Mutating a nanobody against quinol monooxygenase YgiN

The target was quinol monooxygenase YgiN from Actinomycetota: MYAVLGVWEMDPARDEAQQSALEGIVAGVSQLPGLVKGYWSDYEDPGRSHTFIVFSDRDAAVAFADNVRGNAENQTRSGVRNISLDIVAVKATT

The starting nanobody, numbered sequentially along its chain, was: QVQLQESGGGLVQAGGSLRLSCAASGRTFSDLNMGWFRQAPGKEREFVTAIDAAAIFTNYADSVKGRFTISRDNAKNTAYLQMNSLKPEDTAVYYCAGISYRDGYNGKKKWYWGQGTQVTVSS

A model of the two together, with the target as the first chain:
Amino acid sequence: MYAVLGVWEMDPARDEAQQSALEGIVAGVSQLPGLVKGYWSDYEDPGRSHTFIVFSDRDAAVAFADNVRGNAENQTRSGVRNISLDIVAVKATT
Amino acid sequence: QVQLQESGGGLVQAGGSLRLSCAASGRTFSDLNMGWFRQAPGKEREFVTAIDAAAIFTNYADSVKGRFTISRDNAKNTAYLQMNSLKPEDTAVYYCAGISYRDGYNGKKKWYWGQGTQVTVSS
């Protein structure tokens, strides 16, 4: 299994809109080929979040990461910035 | 509630390009997931593409990948569909859709639809 690990920055004053956006993001990701599990988390810093999205194989993780990277201009226009995006091999789970 | 209005449809030759716009009014655009659907005569409405409210991820039907690009501008309350390398098979009425999880009832999302704009691709 491979995961895409993201750190995100967004405007903390838009919490209400971010919650509605998050539900749609989760729904869309849940339909992706090879999806195993996803975790959307907040840091204690306002407006900073973390995503850990697990896929069954590396090609699925790469396709998702490439999609996300291709949307940088759209993200900027939506008040969201990707700080980092990494693909990692999942070595163990519980 | 949200009102959606498409524009930019028309007649174009095969291999050409068109850009559709979907303007939203009535409430906050920035919390809607946006999508484009199309319906050719005698066929069911089919999914073309979608972009989430934060623009983190985009999704495309296989038939349009590499040719169509969805984008959004939350400051302008507008979503766009750039259509390149158009084929006669792309001829359809194109509908803008907005999806709200905030406006839904009983855990169900709420869909908003535009009136549609005709795209005709001649050979």

Every effect described here came from scoring a predicted interface, so structures and outcomes alike were computed rather than measured.

Step 1. We began in CDR2 with I56P, where the binder's Ile56 rested against the target's Trp8 and Ile25. Computed against the baseline, our best design so far, the mutation was negative for binding. No reliable pose emerged, perhaps because proline constrained the loop's backbone.

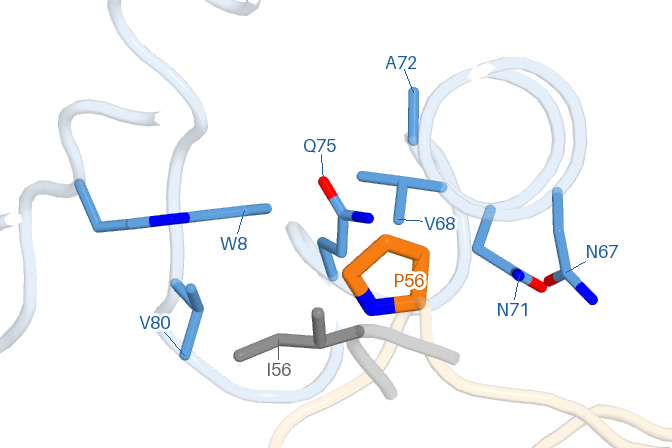
I56P overlaid on the earlier pose, with the old side chain gray, the new one orange, and target residues including Trp8 and Val68 blue. These views use one predicted model apiece and draw its polar contacts as dashes; the discussion ignores those that don't recur across predictions.

Step 2. I51Y replaced a CDR2 isoleucine that touched the target's Asn74. Applied to this nanobody, it yielded a looser predicted binder. The variant could not be placed with confidence; the aromatic ring may have been too bulky there.

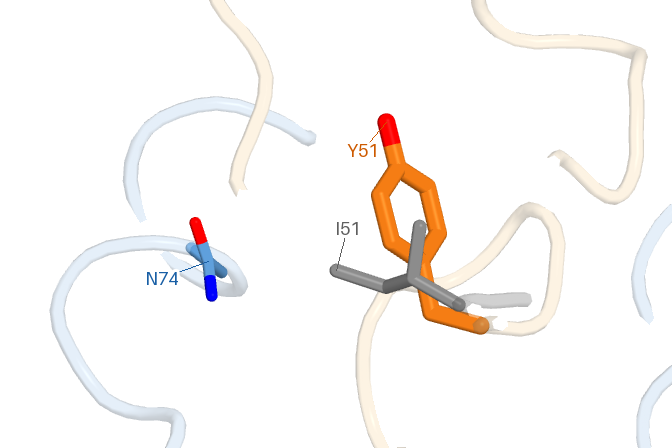
I51Y overlaid on the earlier pose, beside target Asn74.

Step 3. Now, when it came to I56L, back at the isoleucine touching target Trp8 and Ile25, modelled binding stayed about where it was. Leucine kept Trp8 and traded Ile25 for the target's Phe64 and Val68, while hydrogen bonds shifted elsewhere. One hydrophobic arrangement apparently substituted for another, and the baseline kept isoleucine.

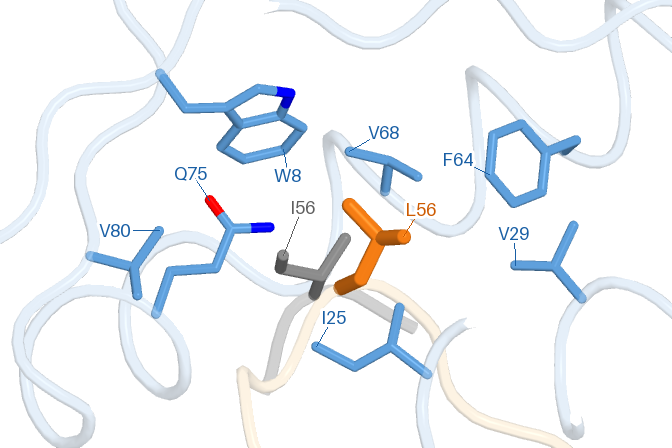
I56L among target Trp8, Ile25, Phe64 and Val68.

Step 4. I56V shortened that same isoleucine beside target Trp8 and Ile25. The variant showed improved predicted binding and became the baseline. Valine still lay against Trp8, while the binder's Ser30 lost its hydrogen bond to target Arg14. Those contacts did not explain the gain, though a smaller branched residue may have fitted more easily.

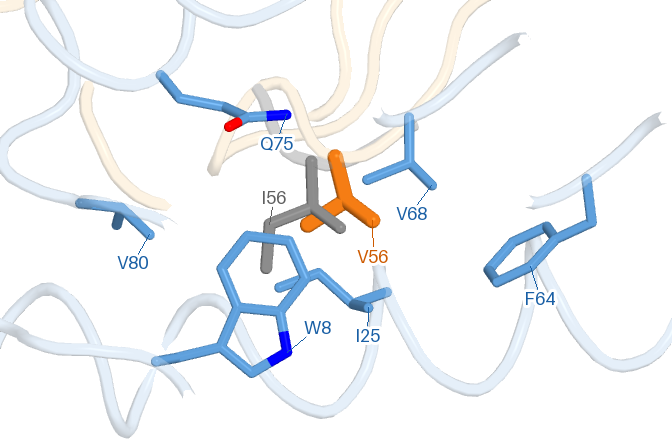
I56V with target Trp8, Ile25 and Gln75.

Step 5. D52N removed the charge from a CDR2 aspartate lying against target Ile25. For this variant, predicted affinity declined sharply, and no trustworthy pose remained. Since the two side chains are nearly the same size, the carboxylate's charge or hydrogen bonding probably mattered, although the contact itself did not reveal why.

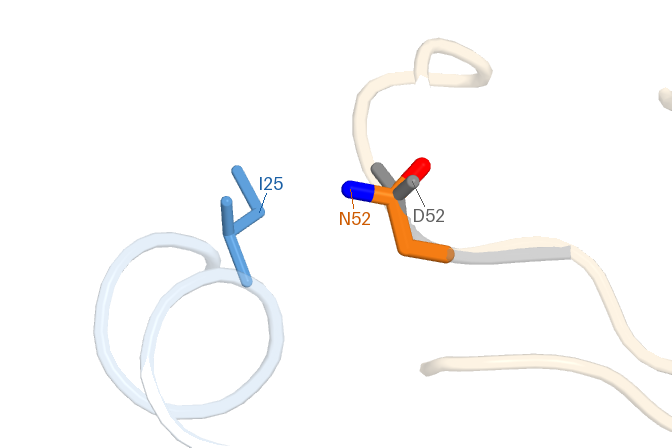
D52N overlaid on the earlier pose, beside target Ile25.

Step 6. F57W enlarged the CDR2 ring that sat on the target's Gly28, Val29 and Phe64. Computed against the baseline, it was strongly negative for binding. The nanobody's placement became uncertain, suggesting that this nonpolar patch between helices could not accommodate an indole.

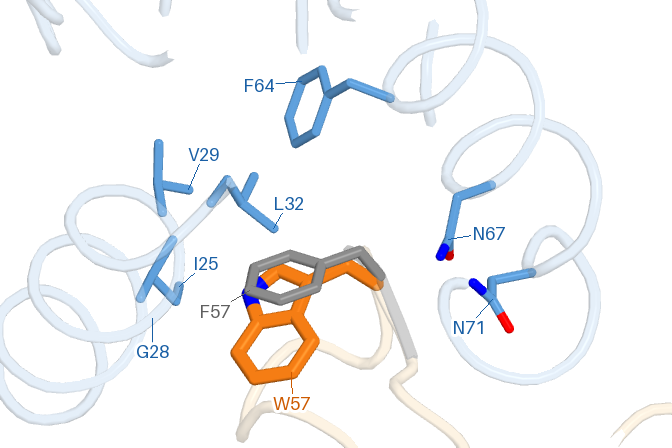
F57W overlaid on the earlier pose, near target Gly28, Val29 and Phe64.

Step 7. In CDR3, Y101G removed a tyrosine that covered the target's helical Glu23, Gly24 and Ala27. The mutation yielded a much looser predicted binder, with no dependable pose. Glycine and alanine leave a shallow surface on a helix, and the tyrosine ring had probably filled it.

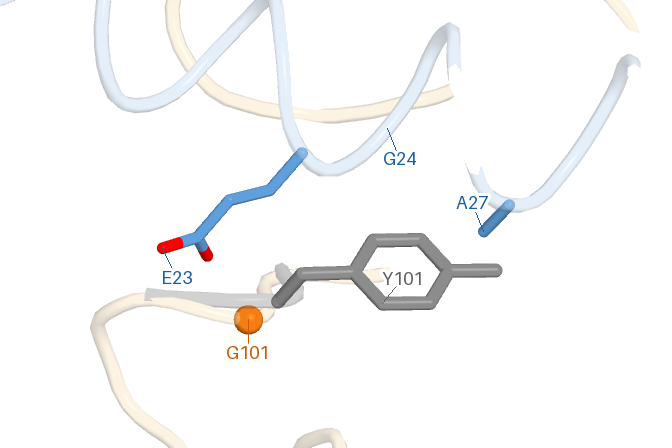
Y101G with target Glu23, Gly24 and Ala27.

Step 8. N33R changed a CDR1 asparagine that touched target Gly24 and hydrogen-bonded to its backbone. Here, modelled binding got far worse. No convincing complex formed, plausibly because arginine was too long for such a close approach to the helix.

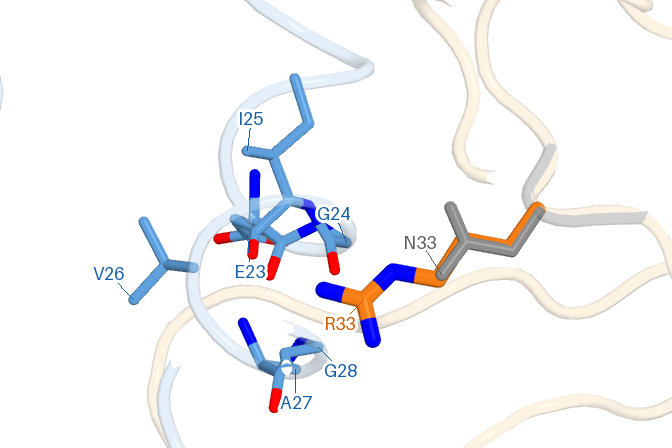
N33R overlaid on the earlier pose, along target Glu23 to Gly28.

Step 9. F57T put a small polar residue in place of the binder's ring on target Gly28, Val29 and Phe64. The variant showed greatly reduced predicted binding, and its pose was unresolved. Together with the tryptophan result, this suggested a patch needing substantial hydrophobic cover, within a size limit.

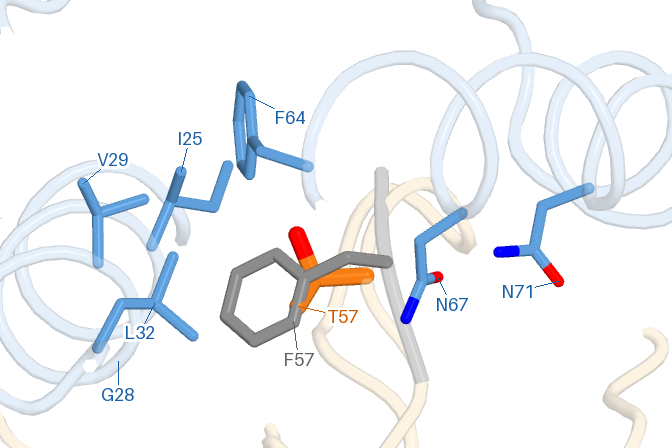
F57T overlaid on the earlier pose, near target Gly28, Val29 and Phe64.

Step 10. A54T enlarged a CDR2 alanine that only grazed target Ile25, Gln75, Ser78 and Val80. Predicted affinity held roughly steady, and the mutation was not kept. Threonine met the target's Ala21 and Val80, but binder Asp31 stopped packing against target Ser20, and binder Asn74 lost a backbone hydrogen bond to target Arg77. Gains and losses may have cancelled.

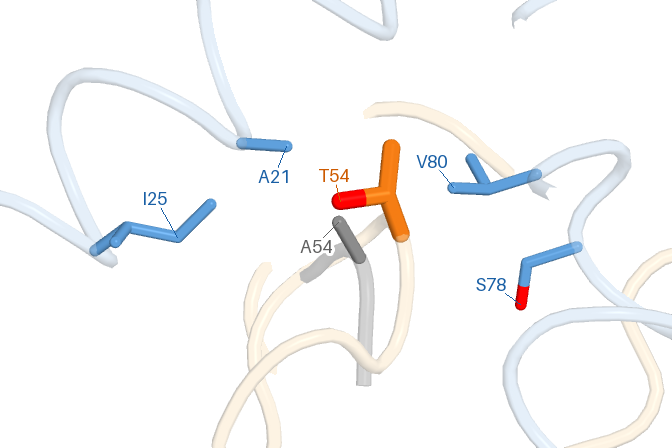
A54T among target Ala21, Ile25, Ser78 and Val80.

Step 11. F57Y added a hydroxyl to the binder's ring over target Gly28, Val29 and Phe64. The computed outcome was essentially flat for binding, so phenylalanine stayed. Tyrosine lay against target Leu32, Phe64 and Asn67, and binder Val56 and Thr58 gained contacts with target Asn71. A single six-membered ring seemed to suit the site either way.

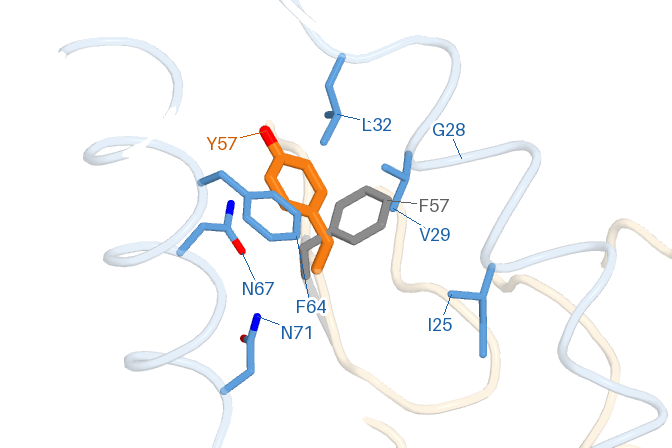
F57Y with target Leu32, Phe64 and Asn67.

Step 12. D31G and A53G came together. In CDR1, Asp31 had touched and hydrogen-bonded to target Ser20; in CDR2, Ala53 had rested on target Ala21. The pair yielded a much tighter predicted binder, the new baseline. Both glycines merely brushed the target, but binder Phe57 reached target Leu32, and binder Arg102 hydrogen-bonded to the backbone of target Gln19. The backbone bond from binder Asn74 to target Arg77 was lost. Smaller, more flexible residues may have let the loops settle around the helix, though neither mutation could be credited alone.

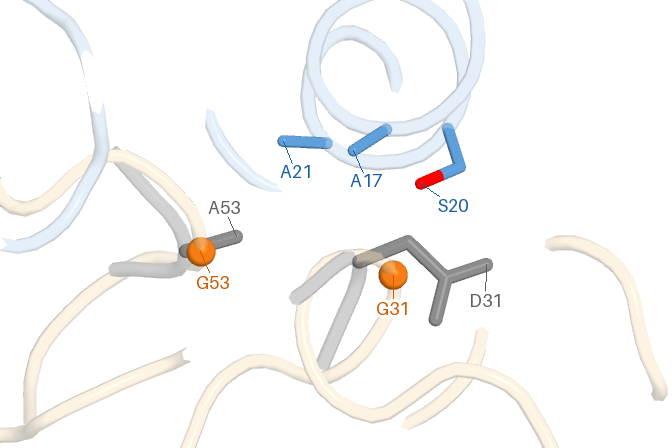
D31G and A53G beside target Ala17, Ser20 and Ala21.

Step 13. Now, when it came to A54R, at the alanine lightly touching target Ala21, Ile25, Gln75, Ser78 and Val80, modelled binding got much worse. No pose was credible. A long, charged side chain was probably hard to bury in this largely nonpolar recess.

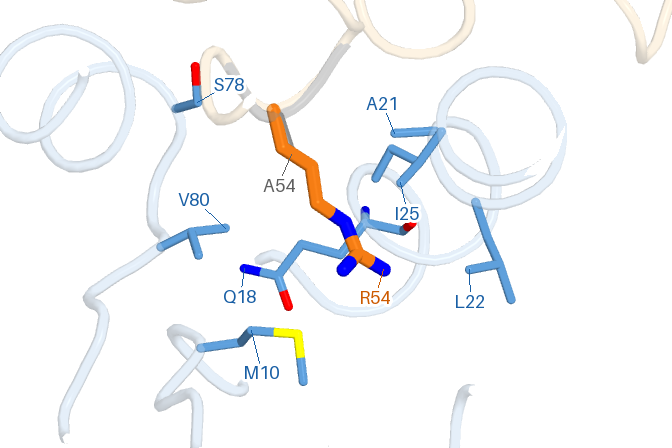
A54R overlaid on the earlier pose, among target Gln18, Ala21, Ile25 and Val80.

Step 14. S30F and F57M were paired. Ser30 in CDR1 had skimmed target Ala17, Ser20 and Ala21, while binder Phe57 lay against target Leu32, Phe64 and Asn67. The variant showed reduced predicted binding. The new Phe30 reached target Ala17, Gln18, Ala21, Ser78 and Val80, and Met57 added target Gly28 and Val29. Binder Asn74 regained its backbone bond to target Arg77, while binder Arg102 lost its bond to target Gln19. The broader contact did not explain the decline, and neither mutation could be singled out.

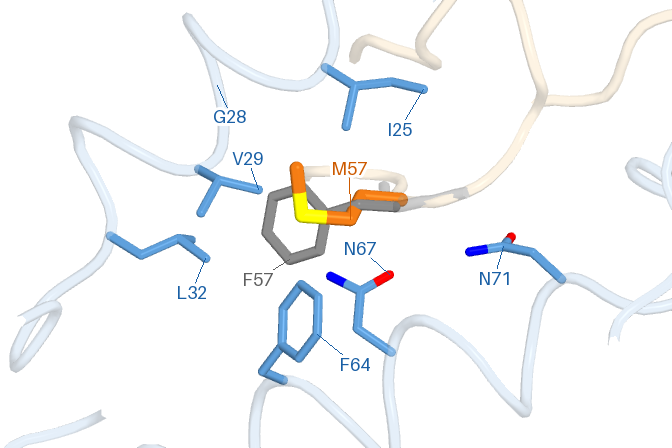
F57M among target Gly28, Val29, Leu32, Phe64 and Asn67.

Step 15. A54L returned to the alanine just within reach of target Ala21, Ile25, Gln75, Ser78 and Val80. Predicted affinity improved, and this variant became the baseline. Leucine nestled against the target's Gln18, Ala21, Ile25 and Val80, although binder Ala55 stopped packing against target Gln75. It likely filled the recess more fully than threonine, without arginine's charge.

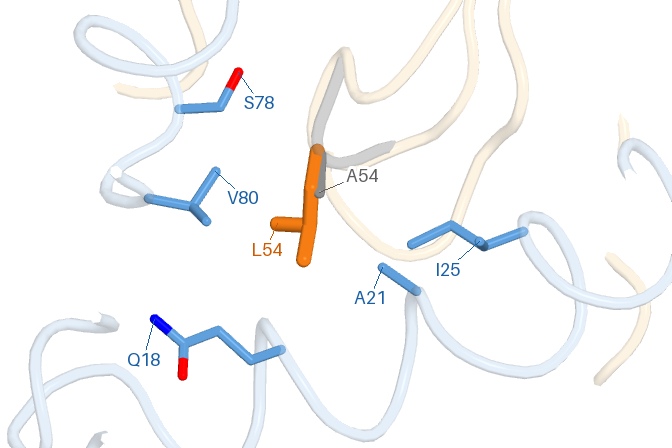
A54L among target Gln18, Ala21, Ile25 and Val80.

Step 16. V56P and R102K changed two loops at once. Val56 in CDR2 touched target Trp8 and made a backbone hydrogen bond to target Gln75. Arg102 in CDR3 bonded to the target's Gln19 backbone, leaned on its Ser20 and formed a salt bridge with its Glu23. Computed against the baseline, the pair was strongly negative for binding and left no reliable pose. Proline, which lacks a backbone NH, had already hurt alone, but the shorter lysine may also have contributed.

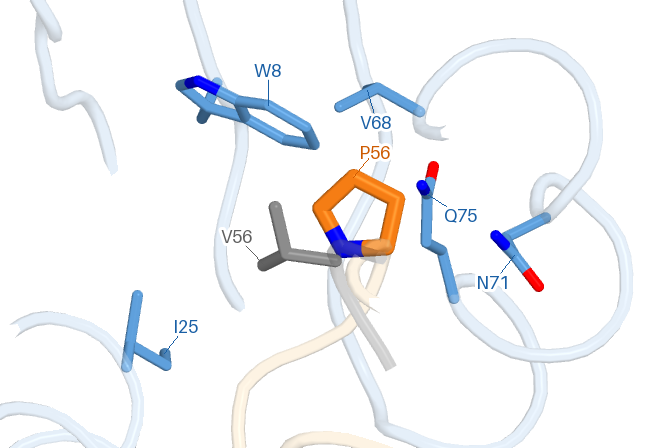
V56P overlaid on the earlier pose, near target Trp8 and Gln75.

Step 17. T58H replaced a CDR2 threonine that touched and hydrogen-bonded to target Asn71, while its backbone bonded to target Asn67. The mutation yielded a much looser predicted binder. Histidine kept the backbone bond and the packing but lost the hydrogen bond to Asn71. New backbone bonds from binder Leu54 and Ala55 to target Ser78 and Asn71, respectively, apparently could not make up for the missing hydroxyl.

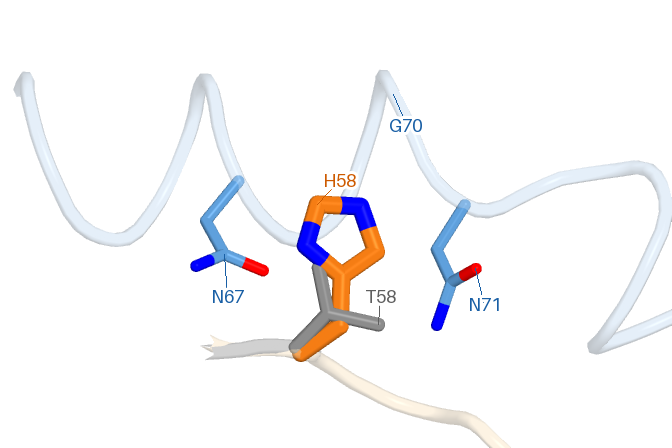
T58H with target Asn67, Gly70 and Asn71.

The best design came from step 15 and carried D31G, A53G, A54L and I56V. Its predicted binding was far better than the starting nanobody's, and its interface was modelled with moderate confidence.

Its sequence was: QVQLQESGGGLVQAGGSLRLSCAASGRTFSGLNMGWFRQAPGKEREFVTAIDGLAVFTNYADSVKGRFTISRDNAKNTAYLQMNSLKPEDTAVYYCAGISYRDGYNGKKKWYWGQGTQVTVSS

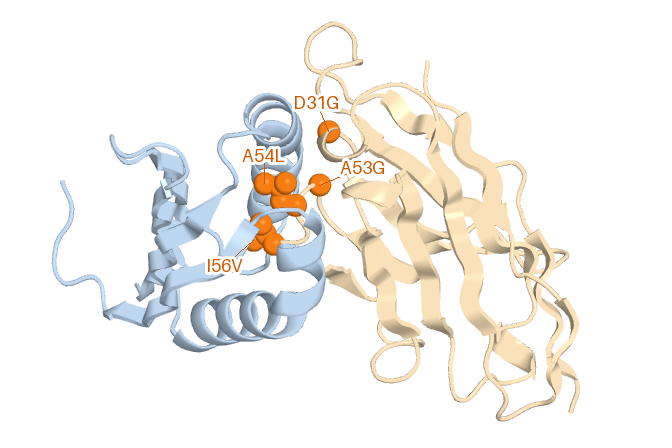
The whole final complex, with the target pale blue, the binder pale orange, and side chains that differ from the start as orange spheres.

So what did this target want? The predictions favored a hydrophobic CDR2 with carefully sized side chains: leucine at 54 against target Ala21, Ile25 and Val80, compact valine at 56 against target Trp8, and phenylalanine or tyrosine at 57 against target Leu32 and Phe64. Around that core, they favored isoleucine at 51 and the binder's short polar Asn33, Asp52 and Thr58. In CDR3, they favored keeping Tyr101 over target Gly24, while Arg102, never varied alone, paired with target Glu23. Glycines at binder positions 31 and 53 helped as a pair, despite making little contact themselves.

The predictions argued against proline at 56, arginine at 33 or 54, tryptophan or threonine at 57, tyrosine at 51, histidine at 58, asparagine at 52 and glycine at 101. Overall, they favored side chains matched to the available space, and added contact alone was no guarantee of a better design.